A tryptophan sits among the helices of a DUF4254 domain-containing protein from Nocardia, surrounded by isoleucines and leucines, with a run of arginines farther along the surface. This is the site addressed by a 78-residue minibinder, mainly through two helices of its own. Every structure and outcome here is computed, with effects on binding judged from predicted complexes and not from measurements.

The target: MPEVEPSDVDIKGQLLRAPPDCWRLLWSAVDDLLAEQPSPWEIRTQNADGSLCMPYARYSDAVERVKQGLFQVNSRVRFDWPNWDGIRRYQGGRGLADAPVADVCRMLTAITHAERFHDGTIGRALDDGTFQTALLRLRRWYDDIADIHAEHIHAPPSQSWISRRISDLRTFQALRRD

The starting binder: SSEIEAALRYIRKLMALAEIRINTSDDPEEVRQDLADLRELAELLREMAAENGREVPTITIYVHEDGDRTTVRVEIKN

Predicted structure:
């Protein structure tokens, strides 16, 4: 049967299933990446023994930790990334800072998957700022909901956690009425 | 006051969470409860905005049922 690509809400839902610890580790890696000087990547043409090899991309530890962090927060989107028009729409990071978080996940997925076919794809996204813009946009989305996310994950196994918050809000409302 | 703005912001966050939970849940009873909560949050958002002199948003909750699957989309317009 053909698999349906996830909707924007599906993508946000899978992000919310990742524990807060995974997000903290991702942000630690992102902080390290953004603080790195000089470049976090290079193209290598020589093996350790000095012999020539096919060119390949080598990335800093911070970049590798970001890749793992993105996997662990469930940011990977299963979709037809080579044919996604968002690659052109957000080329060079244009518009990405204000994009829906689902498109940010799509772009990060496309960049990291394309690396398997074109060495240096992540590096070029780092050089033009696309990768950093996507990471910072994802962080802003998470920061906006982090308090709710932490409450949701740690709530007692009660079907009515949101209902209890509504009850608290109704009490607040009643105390303010004339 | 800052207390009202915080409460309105919190209600909006709870609505976003409920929407995500409904759309990603395989448990029909969880969906039914979260949808009831989403509707009550929308009512509360409008009531508290009106009662405290804020612009009252127009809230539309689109509910789509396909077999045993329920999905929603929430629009909030000021």
């Amino acid at each position: 049967m053909p698999e349906v690509e996830p909707s924007d809400v599906d993508i946000k839902g899978q992000l919310l299933r990742a524990p807060p610890d995974c997000w903290r580790l991702l942000w630690s890696a992102v902080d390290d990446l953004l603080a790195e000087q000089p470049s976090p990547w290079e193209i290598r043409t020589q093996n350790a023994d000095g012999s020539l090899c096919m060119p390949y991309a080598r990335y800093s530890d911070a970049v590798e930790r970001v890749k793992q962090g993105l996997f662990q927060v469930n940011s990977r989107v299963r979709f037809d990334w080579p044919n996604w028009d968002g690659i052109r729409r957000y080329q060079g990071g244009r518009g990405l800072a204000d994009a829906p978080v689902a498109d940010v996940c799509r772009m990060l997925t496309a960049i990291t998957h394309a690396e398997r076919f074109h060495d240096g794809t992540i590096g070029r996204a780092l050089d033009d700022g696309t990768f950093q813009t996507a990471l910072l946009r994802l962080r802003r989305w998470y920061d906006d909901i982090a308090d709710i996310h932490a409450e949701h994950i740690h709530a007692p196994p009660s079907q009515s956690w949101i209902s209890r918050r509504i009850s608290d809000l109704r009490t607040f409302q009643a105390l303010r009425r004339d | 006051s800052s207390e009202i703005e915080a409460a309105l912001r919190y209600i909006r966050k709870l609505m976003a969470l409920a929407e995500i939970r409904i759309n990603t849940s395989d448990d029909p009873e969880e969906v039914r409860q979260d949808l009831a909560d989403l509707r009550e949050l929308a009512e509360l958002l409008r009531e508290m905005a009106a009662e405290n002199g804020r612009e009252v948003p127009t809230i539309t909750i689109y509910v789509h049922e396909d077999g045993d699957r329920t999905t929603v989309r929430v629009e909030i317009k000021n």

Each mutant is built on the working design, the best binder so far, and compared with it.

## Glu43→Asp

Following Glu43→Asp, the binder is predicted to bind about as strongly as before. Glu43, on the binder's second helix, only grazes the target's Arg170, and aspartate does the same. Shortening so peripheral a side chain seems to matter little, and the starting binder remains the working design.

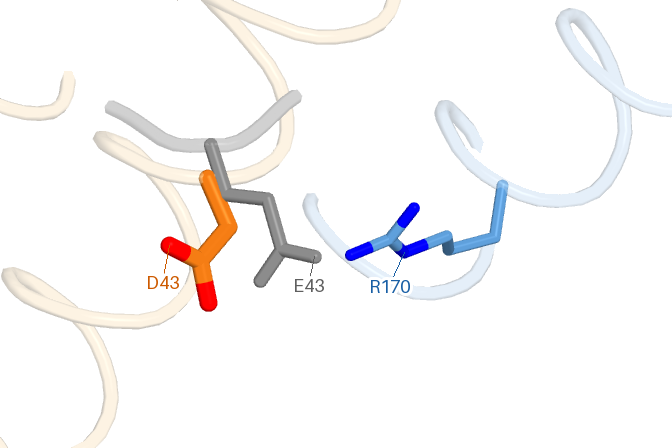
Glu43→Asp beside Arg170, with the old side chain in gray, the new one in orange and the target's residues in blue. Each close-up shows one of several predicted models, with close polar atoms joined by dashes; only those that persist from model to model count as bonds in the text.

## Ile4→Tyr

If Ile4→Tyr is introduced, predicted binding stays about the same. Near the start of the first helix, tyrosine lies against the target's Phe172 and Arg176, just as isoleucine does. Elsewhere, the binder's Glu3 and Glu51 pick up packing contacts, while its Asn52 loses a hydrogen bond to Arg176. The ring fits but brings no net benefit, so Ile4 stays.

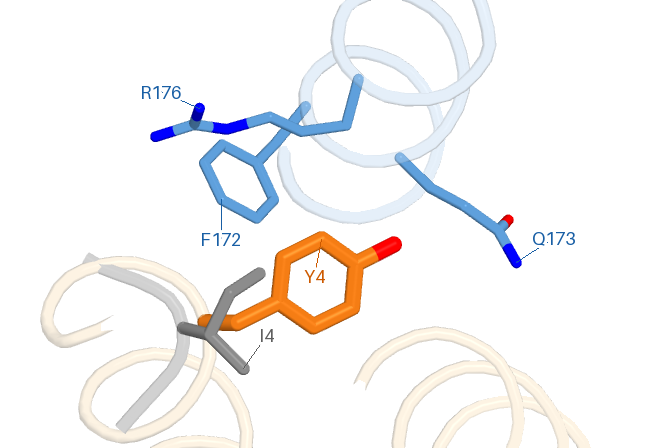
Ile4→Tyr with the target's Phe172, Gln173 and Arg176.

## Glu3→Met

Glu3→Met yields a binder expected to grip the target about as firmly as the working design. Glu3 forms a salt bridge with the target's Arg176, whereas methionine rests against the target's Phe172. An exposed ion pair competes with water and is often worth little, which may explain the even trade. The edit is not kept.

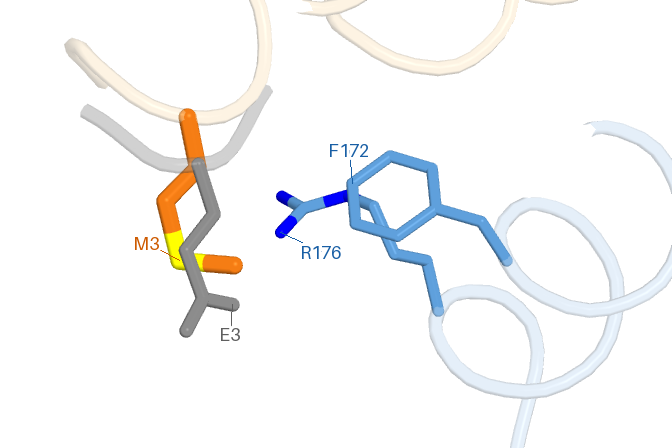
Glu3→Met with the target's Phe172 and Arg176.

## Ile4→Val/Leu14→Ala/Leu44→Lys

With Ile4→Val/Leu14→Ala/Leu44→Lys introduced, predicted affinity falls. In the working design, Ile4 covers the target's Phe172 and Arg176, Leu14 meets its Trp161 and Arg165, and Leu44, on the second helix, lies across its Leu169 and Arg170.

The mutant cannot be placed on the target with confidence, so its contacts are unknown. Less hydrophobic bulk and a positive charge near an arginine are both plausible costs, but they cannot be separated here. All three edits are dropped.

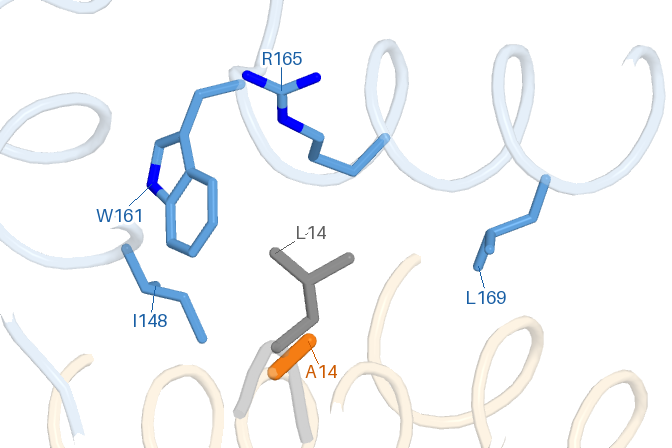
Leu14→Ala with the target's Ile148, Trp161, Arg165 and Leu169.

## Leu14→Arg

Following Leu14→Arg alone, the binder is predicted to bind more weakly. Leucine offers a compact hydrocarbon surface to the target's Trp161 and Arg165, and with arginine there is no reliable model of the complex. The likely problem is a long, charged side chain in a mostly nonpolar spot, next to another positive charge. Leu14 stays.

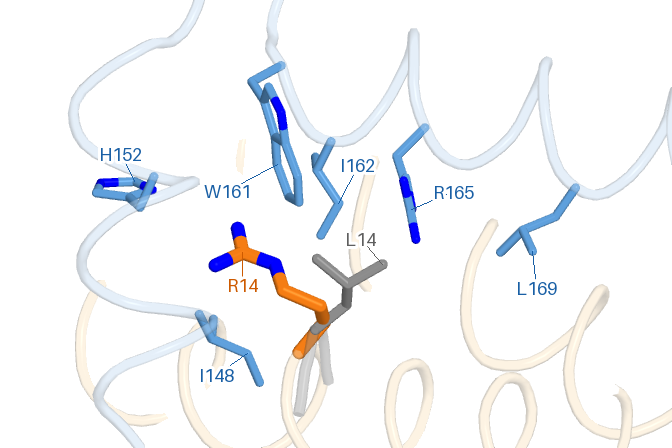
Leu14→Arg amid target residues including Ile148, Trp161, Arg165 and Leu169.

## Leu17→Phe/Arg21→Met/Val72→Ala

If Leu17→Phe/Arg21→Met/Val72→Ala is introduced, predicted binding improves greatly. Leu17, on the first helix, sits among the target's Ile148, His152, Trp161 and Ile162. Phenylalanine gives up Ile162 but keeps the others and reaches the target's Leu16 and Ile145 as well.

One turn along, Arg21 packs against the target's His152 and hydrogen-bonds to it, while methionine only brushes it. Position 72, on the binder's second strand, has no consistent target contact either way. A ring filling the hydrophobic pocket more fully is an attractive explanation, although no edit is tested alone. This mutant becomes the working design.

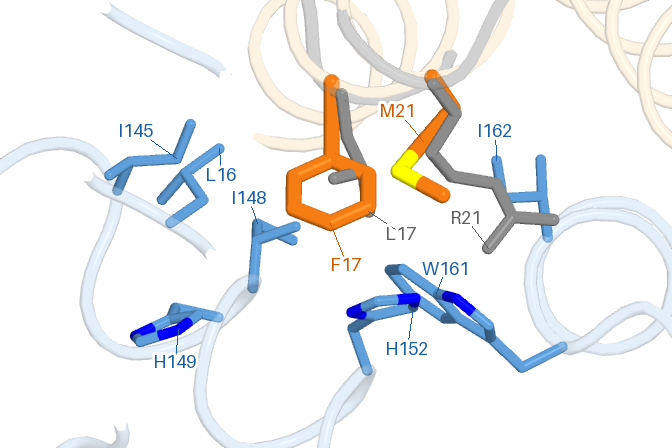
Leu17→Phe/Arg21→Met with target residues including Leu16, Ile145, Ile148, His152 and Trp161.

## Ala18→Arg/Leu44→Gln/Glu47→Ser

Ala18→Arg/Leu44→Gln/Glu47→Ser yields a binder expected to grip far less firmly. Beforehand, Ala18 just reaches the target's Ile162 and Leu44 covers its Leu169 and Arg170. Glu47 forms salt bridges with the target's Arg170 and Arg177 and a hydrogen bond with its Gln173.

No convincing bound arrangement emerges for the mutant. It puts a charge beside an isoleucine, makes a packing residue polar and removes a well-connected acid, and any of these could contribute. None is carried forward.

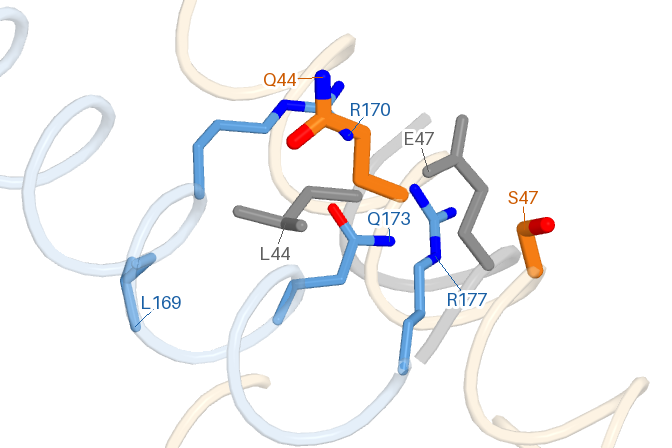
Leu44→Gln/Glu47→Ser, laid onto the earlier design's pose, with the target's Leu169, Arg170, Gln173 and Arg177.

## Glu19→Lys

With Glu19→Lys introduced, predicted affinity drops sharply. Glu19, on the first helix, makes no lasting contact with the target, but lysine brings a positive charge near the target's Lys12. The binder's Phe17 also loses touch with the target's Ile145. Repulsion may be unsettling the neighboring pocket, which suggests that charge can matter even without direct contact. Glu19 stays.

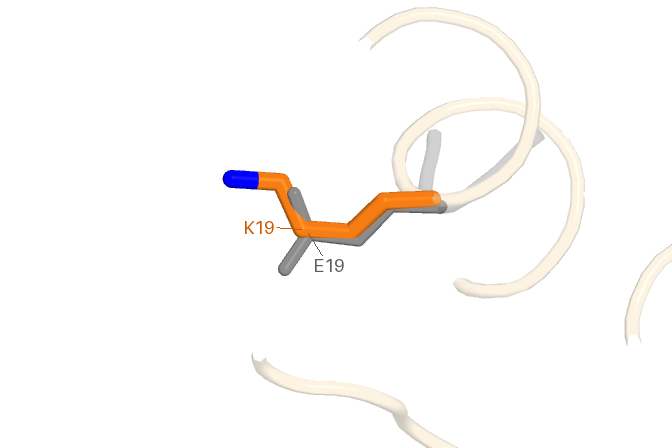
Glu19→Lys, with no target residue near enough to be drawn.

## Ile4→Leu/Leu14→Tyr/Phe17→Glu

Following Ile4→Leu/Leu14→Tyr/Phe17→Glu, the binder is predicted to bind far more weakly. Ile4 normally lies on the target's Phe172 and Arg176, Leu14 on its Ile148 and Trp161, and Phe17 in the adjoining pocket. The mutant's position on the target is too uncertain to read contacts from. Burying a carboxylate in place of a phenyl ring is the obvious suspect, though the other edits may share the cost. The working design is unchanged.

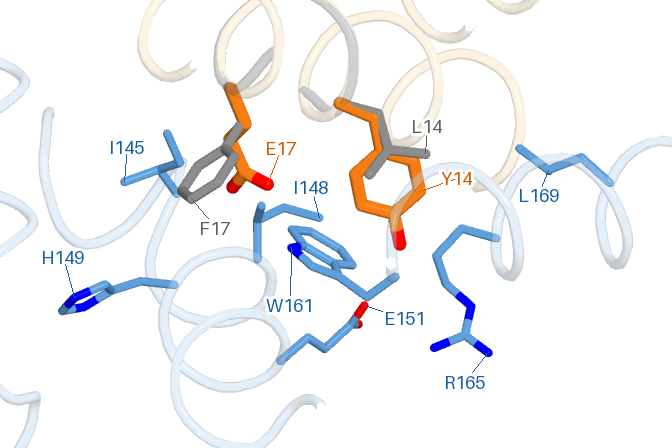
Phe17→Glu/Leu14→Tyr, laid onto the earlier design's pose, with target residues including Ile145, Ile148, Trp161 and Arg165.

## Asn23→Ser

If Asn23→Ser is introduced, predicted binding improves. Both side chains touch the target's Val9 from the far end of the first helix, so the local contacts do not explain the gain. The new feature is a salt bridge between the binder's Arg69, on its second strand, and the target's Asp10. Perhaps the smaller serine lets these regions settle closer together. Ser23 joins the working design.

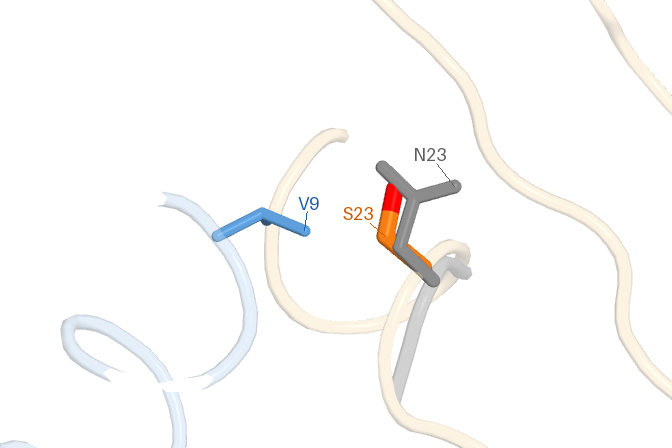
Asn23→Ser beside the target's Val9.

## Glu3→Pro/Ala7→Ser/Leu14→Phe

Glu3→Pro/Ala7→Ser/Leu14→Phe yields a binder expected to hold the target much less firmly. Proline gives up the salt bridge to the target's Arg176 and only skims its Phe172. Serine meets Phe172 as alanine does, while the binder's Ile4 loses that contact. Phe14 keeps leucine's partners, the target's Ile148, Trp161 and Arg165, and the binder's Phe17 gains the target's His149.

These shifts hardly account for so large a loss, especially as Glu3→Met sheds the same salt bridge harmlessly. A disturbed helix start or crowding at position 14 might be involved. The edits are discarded.

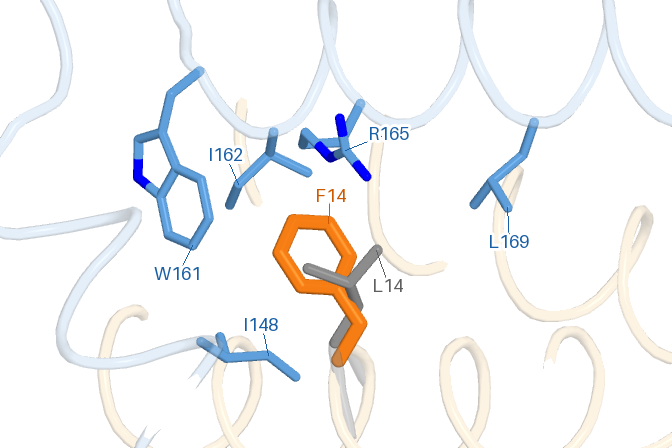
Leu14→Phe with the target's Ile148, Trp161, Ile162, Arg165 and Leu169.

## Ala18→Leu

With Ala18→Leu introduced, predicted affinity rises. Alanine scarcely reaches the target's Ile162, but leucine packs against it, and the neighboring Phe17 now does too. The binder's Leu14 loses contact with the target's Arg165, and its Asp37 loses a hydrogen bond to the backbone of the target's Ser163. Better burial of the isoleucine apparently outweighs both losses, and Leu18 enters the working design.

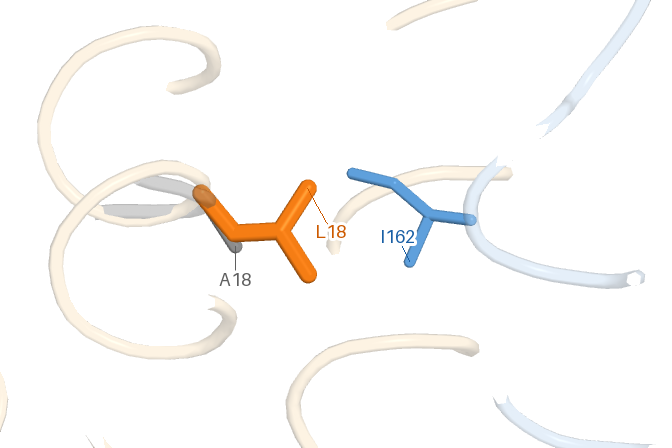
Ala18→Leu beside the target's Ile162.

## Glu51→Asp

Following Glu51→Asp, the binder is predicted to bind much more weakly. Late in the second helix, Glu51 hydrogen-bonds to the target's Gln173 and forms a salt bridge with its Arg177. With aspartate, no dependable complex is predicted. The charge is the same, so the likely causes are shorter reach or aspartate's poorer fit in a helix. Glu51 stays.

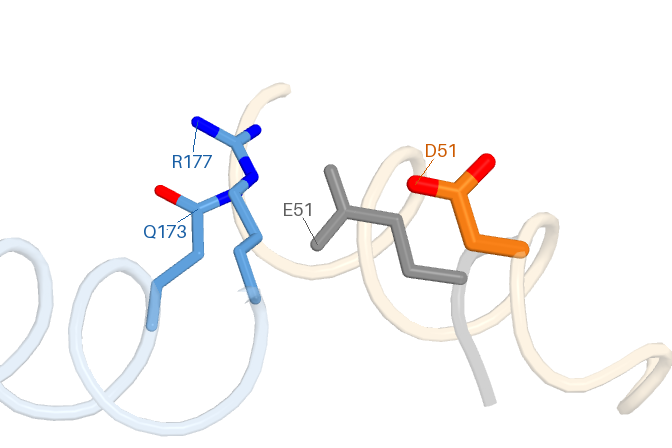
Glu51→Asp, laid onto the earlier design's pose, with the target's Gln173 and Arg177.

## Glu40→Asp

If Glu40→Asp is introduced, predicted binding barely changes. Aspartate keeps glutamate's packing against the target's Ile166 but loses the salt bridge to its Arg170. That bridge may be dispensable because the binder's Glu47 also pairs with Arg170. The same shortening can thus fare very differently along one helix. The working design keeps Glu40.

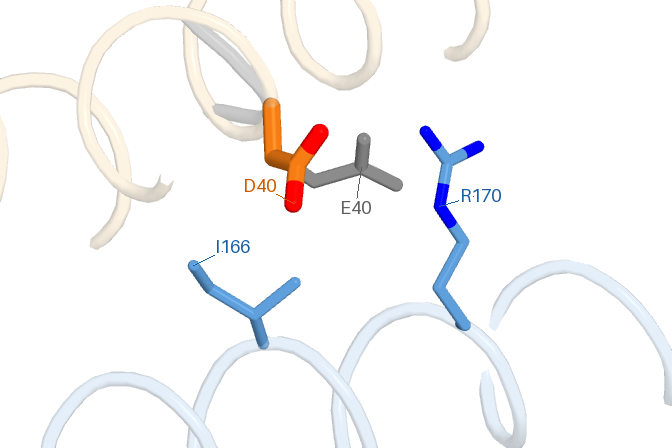
Glu40→Asp with the target's Ile166 and Arg170.

## Glu3→Tyr/Ile4→Glu/Met48→Tyr

Glu3→Tyr/Ile4→Glu/Met48→Tyr yields a binder expected to grip less firmly. Glu3 is by now only loosely in touch with the target, and tyrosine finds no stable partner. Glu4 gains a salt bridge to the target's Arg176 but gives up isoleucine's contact with its Phe172, which the binder's Ala7 also loses.

On the second helix, Tyr48 keeps methionine's contacts with the target's Phe172 and Gln173 and adds a hydrogen bond to the backbone of its Leu169. The new polar links may not repay the uncovering of Phe172, though the edits cannot be judged separately. None is kept.

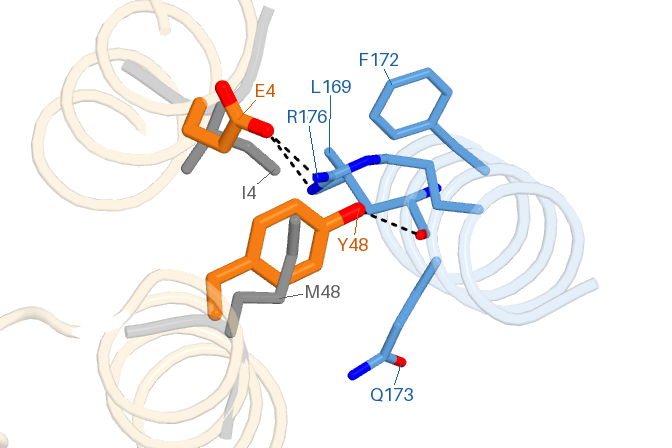
Met48→Tyr/Ile4→Glu with the target's Leu169, Phe172, Gln173 and Arg176.

## What this target wants

The best design carries Leu17→Phe/Ala18→Leu/Arg21→Met/Asn23→Ser/Val72→Ala. It has a confidently modelled interface and is predicted to bind far better than the starting binder.

The final binder: SSEIEAALRYIRKLMAFLEIMISTSDDPEEVRQDLADLRELAELLREMAAENGREVPTITIYVHEDGDRTTARVEIKN

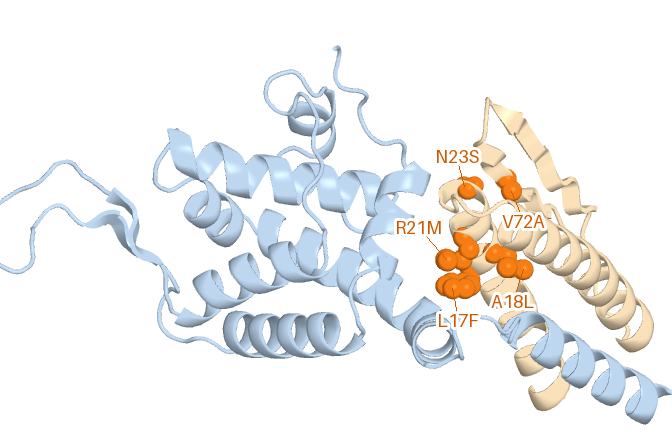
The whole final complex, with the target in pale blue, the binder in pale orange and the side chains that differ from the start as orange spheres.

The predictions favor a hydrophobic cluster on the binder's first helix, with Leu14, Phe17 and Leu18 against the target's Ile148, Trp161 and Ile162. The case for each leucine comes from a single edit, while Phe17 arrives with companions. Nonpolar side chains at binder positions 4, 7, 44 and 48 continue the interface over the target's Leu169 and Phe172, and position 4 also accepts tyrosine.

Around this core, the models favor a full-length glutamate at position 51 facing the target's Gln173 and Arg177, with Glu47 bridging to nearby arginines, and a small serine at position 23. Positions 3, 40 and 43 tolerate the single edits tried. They argue against arginine at 14, lysine at 19 and aspartate at 51 and, less directly, against charged or polar replacements in the hydrophobic core or edits that uncover the target's Phe172.